# Reading substitutions in a minibinder against FliS

The starting design is a 63-residue minibinder whose three helices and connecting loops lie across a largely helical surface of its target, the flagellar secretion chaperone FliS from Paenibacillaceae. Every structure and binding outcome here is a computational prediction, not a measurement.

Target sequence: MASQNISAYQSYQKNKYETASPHRLILMLYNGAVQYAMRAQRAIQSGDVKETNQYIQKTQAILYELISSLNEKEGGELARNLKNLYLYIIDRLIQANIKKNPDYIEEIIGHLNELKSAWEQIGKEVSLG

Starting design: VSRRLTPAERRARRRAIRARIVELIDEMAEDPELGEMLDEEADEEPDGPAADALTDLIFGLDD

This is the structural model for those sequences.
Amino acid sequence: MASQNISAYQSYQKNKYETASPHRLILMLYNGAVQYAMRAQRAIQSGDVKETNQYIQKTQAILYELISSLNEKEGGELARNLKNLYLYIIDRLIQANIKKNPDYIEEIIGHLNELKSAWEQIGKEVSLG
Amino acid sequence: VSRRLTPAERRARRRAIRARIVELIDEMAEDPELGEMLDEEADEEPDGPAADALTDLIFGLDD
């Protein structure tokens, strides 16, 4: 029962995410990246090297998945520009981790929020007509 | 790339990409605070066909 309950709950969550629209899935990735970056920033400020490494790596994993998902052939210049921006953010995360400087993370959060906001704006414009 | 993908191979690649994204989101949801945020995000109203079409073009998530 307990094992099946955990599996049933995990299946429920996975099914919900599997049925999410493509636009929503990307927003979820941006939201997660922002949250992991904020946790990395707090870890830097508290001097917790292990948590800093962990959350920077988790943020980078999301960005690598975004890069891997890009359709540069059909997505054209926009897809290439997004790839370059994601790679830039990944590099800034490396520098933030080396320097242990929360200001680098603040810059990164700014870029991620800008991406999220741009993606949300597309959804709002379609919804409002 | 040494050869072009067939339509079937492209569709399979797109399904694999979507599956990896969902798996990553599921891993994030193991954190209770993120899980609540992600569940709320997933429950929001659909964004509409134009937003999905643009996202599918850029990320190749819909097949």
């Amino acid at each position: 029962m307990a094992s099946q309950n955990i599996s049933a709950y995990q299946s429920y969550q996975k099914n919900k995410y599997e049925t999410a629209s493509p636009h929503r899935l990307i927003l979820m990735l941006y939201n997660g990246a922002v949250q992991y970056a904020m946790r990395a920033q707090r870890a830097i400020q508290s001097g917790d090297v292990k948590e800093t490494n962990q959350y920077i790596q988790k943020t980078q994993a999301i960005l690598y998945e975004l890069i891997s998902s890009l359709n540069e052939k059909e997505g054209g210049e926009l897809a290439r520009n997004l790839k370059n921006l994601y790679l830039y953010i990944i590099d800034r995360l490396i520098q933030a981790n080396i320097k242990k400087n929360p200001d680098y993370i603040e810059e990164i959060i700014g870029h991620l929020n800008e991406l999220k906001s741009a993606w949300e704006q597309i959804g709002k414009e379609v919804s409002l007509g | 790339v040494s050869r072009r993908l067939t339509p079937a191979e492209r569709r399979a690649r797109r399904r694999a990409i979507r599956a990896r994204i969902v798996e990553l989101i599921d891993e994030m949801a193991e954190d209770p605070e993120l899980g609540e945020m992600l569940d709320e995000e997933a429950d929001e109203e659909p964004d509409g066909p134009a937003a999905d079409a643009l996202t599918d073009l850029i990320f190749g998530l819909d097949d």

The binder's first two helices cover target Y17, L25, M28 and L29, with salt bridges to target K16, R24, R39 and E65 around them. Its third helix and tail rest against target P22, H23, I26 and W119.

Each mutant is made from the reference, the best design so far, and compared with it. Substitutions always refer to the binder.

## I25→F/E41→P

Problem: Is I25→F/E41→P a neutral change for binding?

Solution: No, it is predicted to be detrimental. In helix 1, F25 adds target L25 and L29 to isoleucine's partners, Y17 and M28. In helix 2, P41 gives up glutamate's salt bridge to target R24, hydrogen bond to N31 and packing on M28. Proline may also strain the helix, but the two effects cannot be separated.

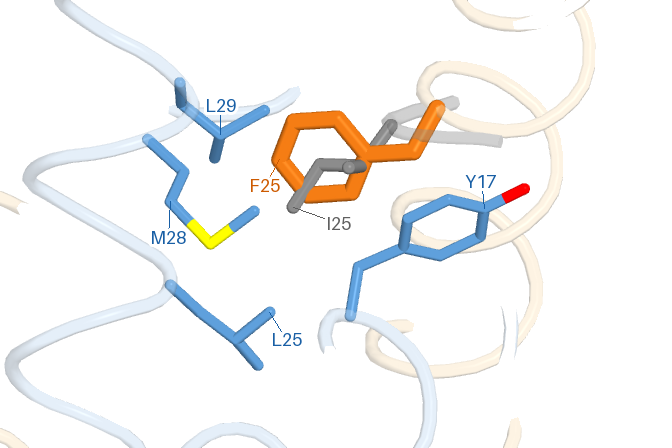
I25→F with target Y17, L25, M28 and L29; close-ups show the old side chain gray, the new one orange and target residues blue. The close-ups each come from a single predicted structure, whose polar contacts are dashed; only those that persist from model to model count as bonds in the text.

## E44→R

Problem: Should E44→R keep, gain or lose binding?

Solution: It is likely to keep it, and the reference stays. This loop residue trades a salt bridge with target R24 for packing against that like charge, suggesting that the bridge is dispensable.

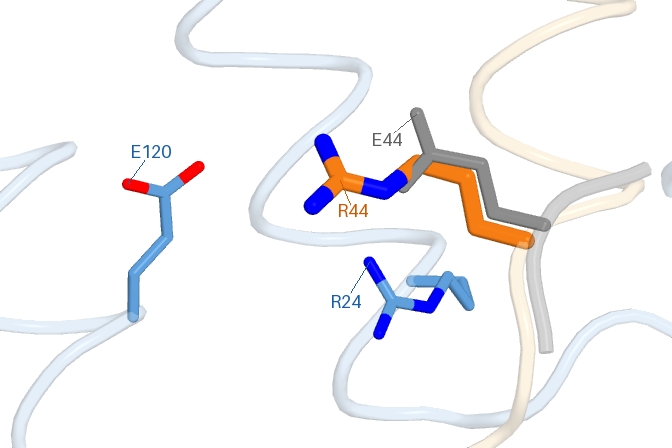
E44→R with target R24 and E120.

## E41→I

Problem: How does E41→I bind compared with the reference?

Solution: It is predicted to bind more tightly and becomes the reference. Isoleucine forfeits the salt bridge to target R24 and the hydrogen bond to N31, packing instead against M28 and N31. A nonpolar side chain probably suits this spot because covering methionine with it avoids stripping water from a charge.

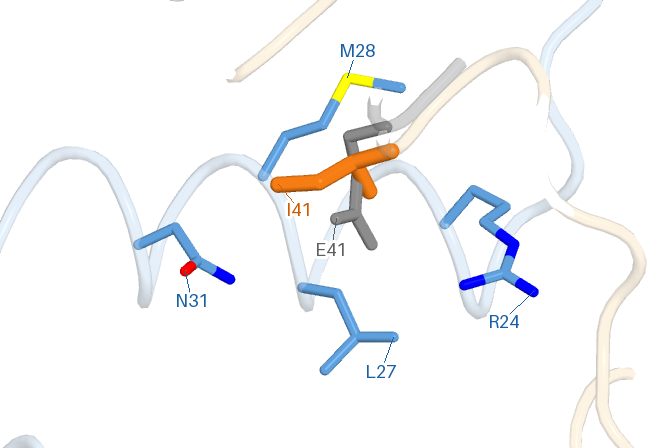
E41→I with target R24, L27, M28 and N31.

## I25→V

Problem: Is I25→V bad news for binding?

Solution: No, the prediction is neutral, and the substitution is not kept. Valine is one carbon shorter but still reaches target Y17 and M28, which apparently suffices.

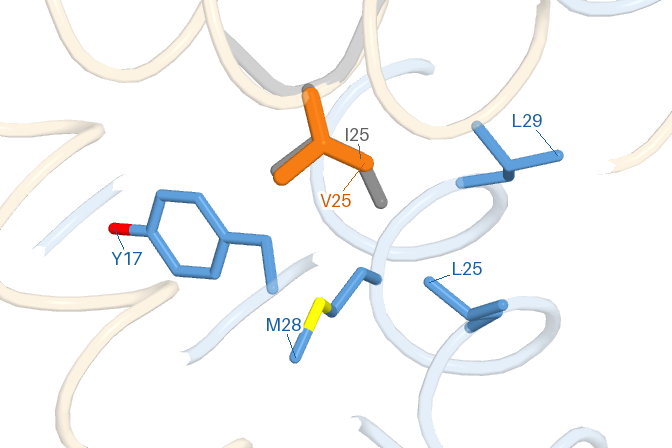
I25→V with target Y17, L25, M28 and L29.

## I41→M/L57→Q

Problem: Is I41→M/L57→Q an improvement or a regression?

Solution: Neither; it is modelled on par, so the reference stands. The longer, still nonpolar M41 adds target R24 and L27 to its packing. In helix 3, Q57 stays against target E74 and hydrogen-bonds to its backbone. Binder T55 meanwhile loses target I26 and a hydrogen bond to W119, possibly offsetting these additions.

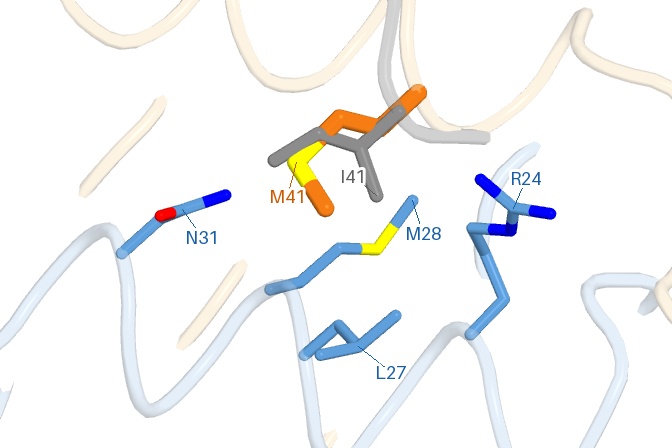
I41→M with target R24, L27, M28 and N31.

## P46→F

Problem: Does P46→F leave binding unchanged?

Solution: Yes, it is predicted to be neutral and is set aside. The loop proline only grazes target R24, and phenylalanine only grazes S21. A large ring probably offers little without a surface to cover.

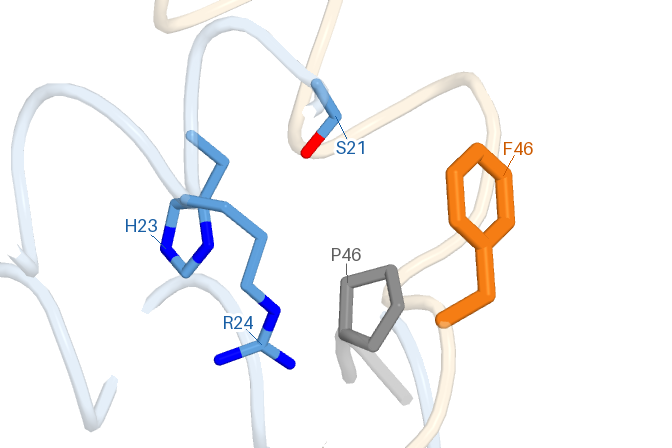
P46→F with target S21, H23 and R24.

## R20→M/I41→D

Problem: Would you expect R20→M/I41→D to keep, gain or lose binding?

Solution: It is predicted to lose a great deal. The complex is too uncertain for new contacts to be read. Methionine cannot reproduce the helix 1 arginine's salt bridge to target E65, and aspartate puts a charge where isoleucine covered target M28. Either could contribute.

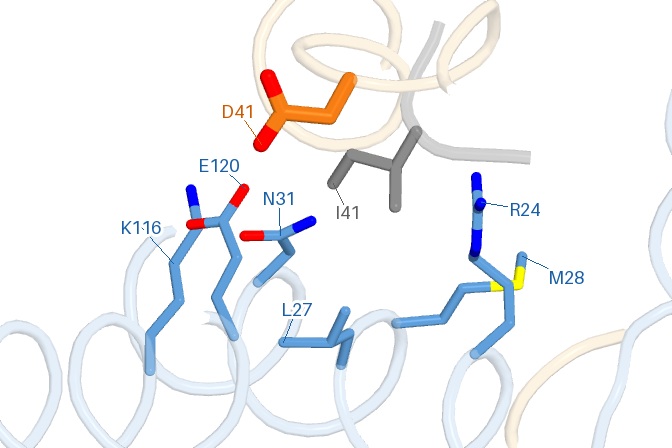
I41→D with target R24, L27, M28, N31, K116 and E120.

## A42→V/L57→A

Problem: How does A42→V/L57→A compare with the reference?

Solution: It is expected to bind about as well and is not adopted. At the end of helix 2, V42 keeps target K16 but loses Y17. A57 exchanges packing on target E74 for a backbone hydrogen bond with G75. Leucine seems unnecessary at 57.

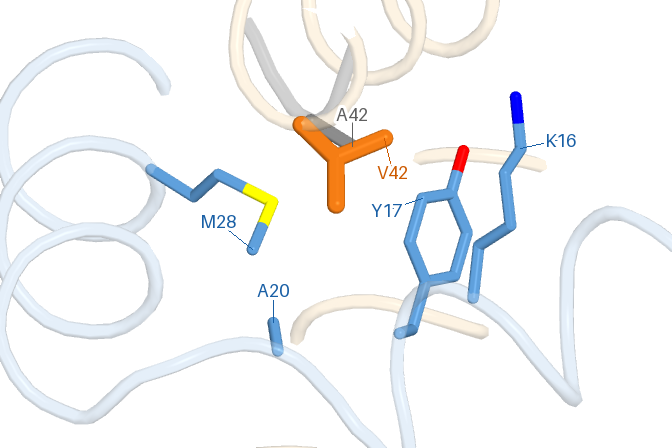
A42→V with target K16, Y17, A20 and M28.

## I41→E/A51→Q

Problem: Does I41→E/A51→Q spell trouble?

Solution: Yes, predicted binding suffers badly. E41 touches target L27 and M28 and hydrogen-bonds to N31, without recovering its salt bridge to R24. In helix 3, Q51 extends from target H23 to G123 and K124. Restoring glutamate undoes an earlier gain and probably costs something, though glutamine may share responsibility.

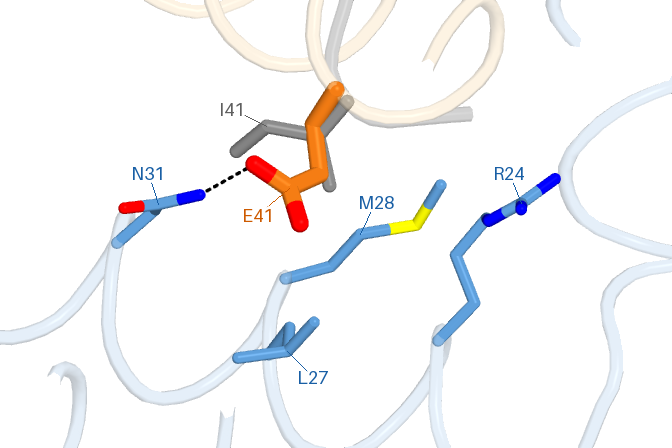
I41→E with target R24, L27, M28 and N31.

## I25→K/D47→N

Problem: Is I25→K/D47→N a step forward or back?

Solution: It is a large predicted regression, with no reliable bound arrangement. Lysine brings charge to the nonpolar contact with target Y17 and M28, a plausible cause. Loop residue D47 only brushes target E120 and K124 in the reference, but removing its charge is not tested alone.

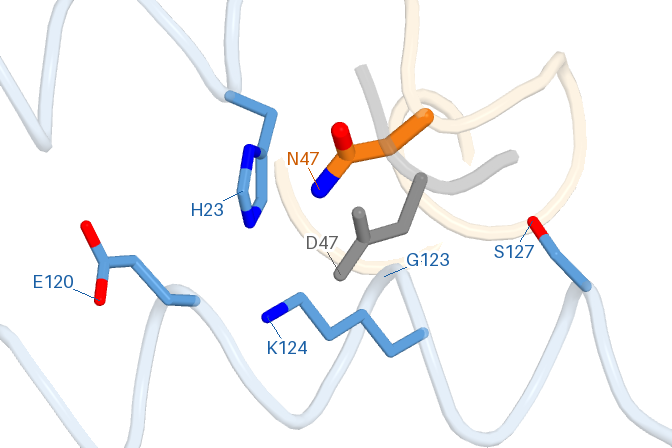
D47→N with target H23, E120, G123, K124 and S127.

## I41→V

Problem: Is I41→V neutral for binding?

Solution: No, it is computed to be detrimental. Valine packs on target L27 and M28 and makes a backbone hydrogen bond to R24, but no longer reaches N31. Being nonpolar is apparently not enough at 41; length seems to matter too.

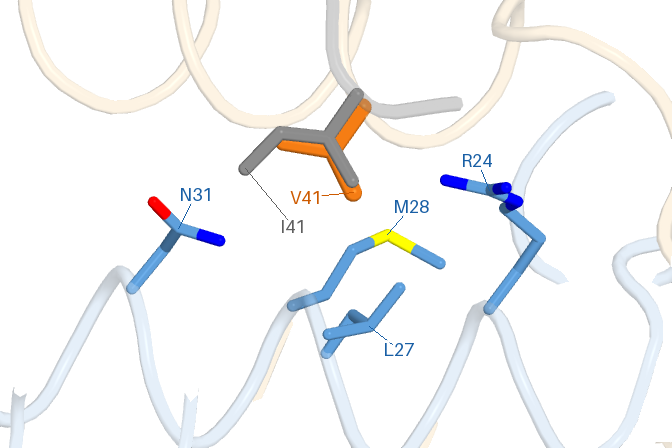
I41→V with target R24, L27, M28 and N31.

## L38→V/L61→Y

Problem: Will L38→V/L61→Y keep, gain or lose binding?

Solution: It is likely to keep it, leaving the reference in place. In helix 2, V38 preserves leucine's packing on target Y17 and M28. In the tail, Y61 leaves target P22 and finds no lasting partner. The smaller side chain seems adequate at 38, while the ring at 61 goes unused.

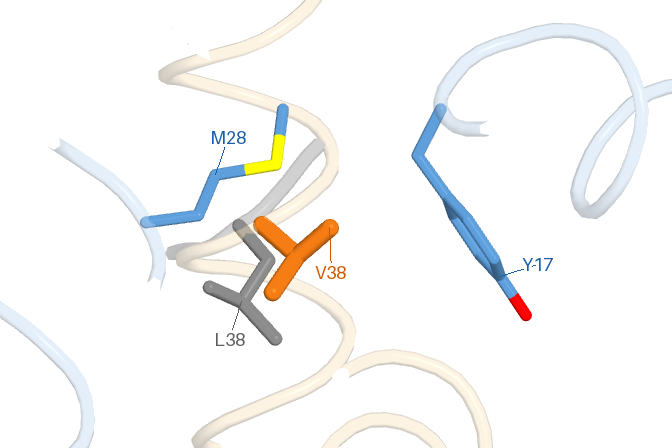
L38→V with target Y17 and M28.

## R20→A/T55→V

Problem: How does R20→A/T55→V bind relative to the reference?

Solution: Predicted binding is about the same, and neither substitution is kept. A20 loses the salt bridge to target E65. In helix 3, V55 resembles threonine in shape and retains target P22, H23 and W119, but loses I26 and the hydrogen bond to W119. Neither polar interaction looks essential, which points toward aspartate as the likelier problem in R20→M/I41→D.

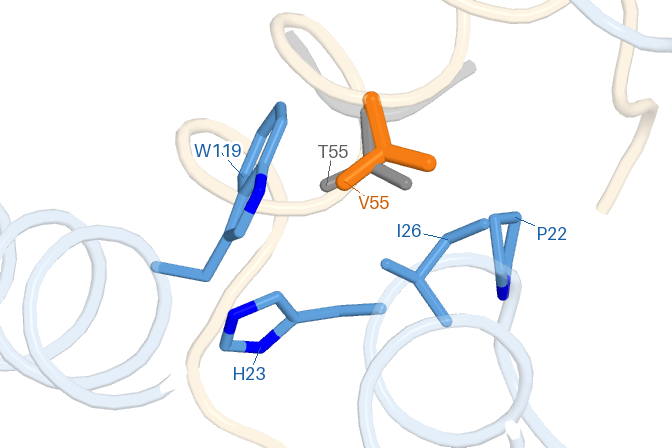
T55→V with target P22, H23, I26 and W119.

## L34→M/L54→F

Problem: Is L34→M/L54→F bad news?

Solution: No, it is modelled as neutral, and the reference holds. In helix 2, M34 adds target G32 to Q35, Y36 and R39. In helix 3, F54 adds target L78 and W119 to I122. However, binder M28 loses target G32 and binder F59 loses target Y86, so the packing may mostly be redistributed.

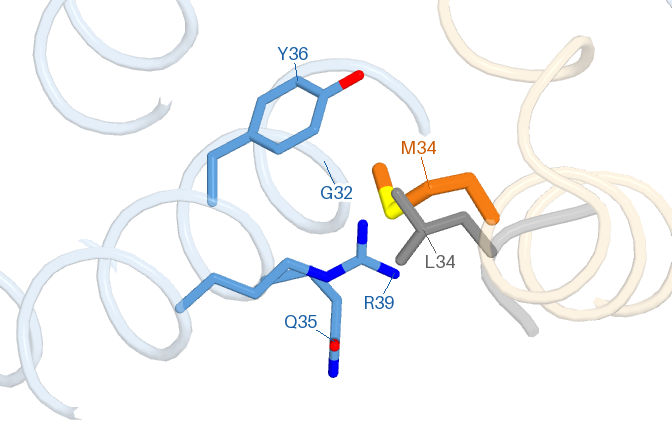
L34→M with target G32, Q35, Y36 and R39.

## E44→R/L61→I

Problem: Is E44→R/L61→I an improvement or a regression?

Solution: It is a predicted improvement, and both substitutions enter the reference. R44 keeps a backbone hydrogen bond to target R24 while switching its salt bridge from R24 to E120. I61 adds nonpolar target I26 to its contact with P22. E44→R alone was neutral, but in an earlier design and without the E120 bridge, so the gain cannot be assigned to either substitution.

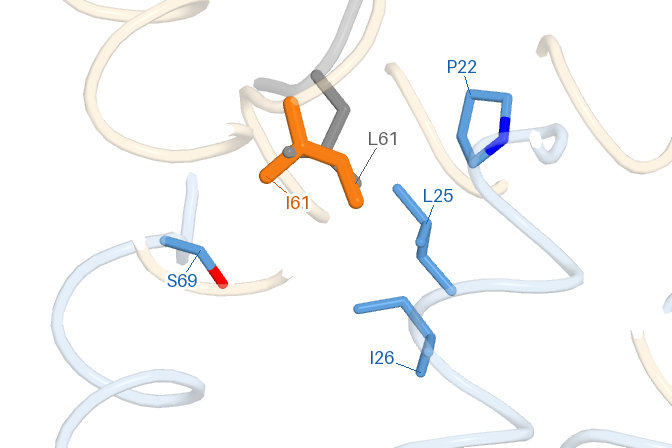
L61→I with target P22, L25, I26 and S69.

## D26→E/G60→L

Problem: Is D26→E/G60→L a neutral change?

Solution: No, it is predicted to be beneficial, and both are carried forward. In helix 1, D26 hardly meets target Y17, whereas the longer E26 packs on K14, albeit near the like charge of E18. In the tail, L60 retains glycine's backbone hydrogen bond with target S69 and adds packing on L70 and N71. Filling that space may help, though neither substitution is isolated.

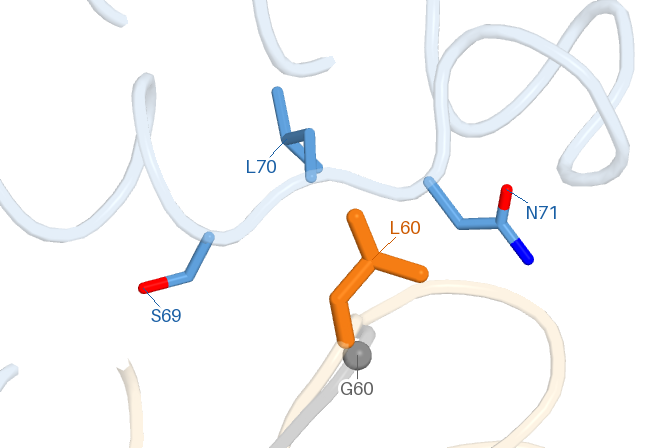
G60→L with target S69, L70 and N71.

## T55→L/D62→W

Problem: Is T55→L/D62→W expected to keep, gain or lose binding?

Solution: It is expected to lose much of it and is dropped. L55 still touches target P22, H23 and W119, and the tail's W62 rests on P22, which aspartate only skimmed. Elsewhere, binder D39 and D47 lose salt bridges to target K16 and R24, and binder I41 loses its backbone hydrogen bond to R24. Added bulk may shift the binder, but the local contacts do not explain so large a loss.

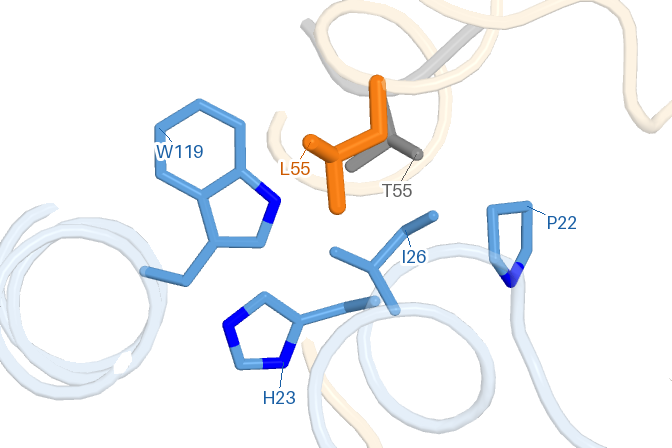
T55→L with target P22, H23, I26 and W119.

## The resulting design

The best design carries D26→E/E41→I/E44→R/G60→L/L61→I. It is predicted to bind far better than the starting design, with a confidently modelled interface.

Final sequence: VSRRLTPAERRARRRAIRARIVELIEEMAEDPELGEMLDEIADREPDGPAADALTDLIFLIDD

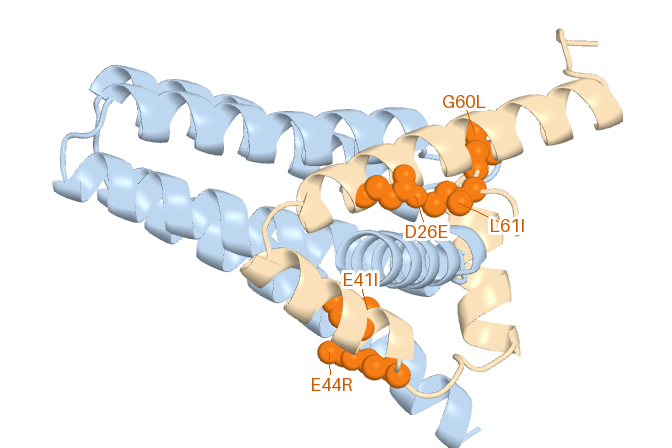
The whole final complex, with the target pale blue, the binder pale orange and side chains that differ from the start as orange spheres.

## What FliS wants from a binder

The predictions favor nonpolar cover over target Y17, L25, L27, M28 and L29, supplied by binder I21, V22, L24, I25, L38 and I41. Position 41 gives the clearest lesson: isoleucine beats both glutamate and valine, while methionine is tolerated in a double mutant. Valine appears sufficient at 25 and 38.

At the second patch, binder F59 packs among target I26, L66, L70 and W119, although it is never varied. Nearby, the predictions favor compact threonine or valine at 55, and aliphatic side chains at 60 and 61 against target L70, P22 and I26. The favored design also has binder R44 paired with target E120 and binder E26 beside target K14. These preferences all come from paired substitutions, so their individual worth is uncertain.

The predictions argue against charge at 25 or 41, proline at 41, and added bulk at 55 and 62 together, again largely on evidence from double mutants. Some salt bridges at the rim appear expendable, and extra contacts alone do not guarantee better predicted binding.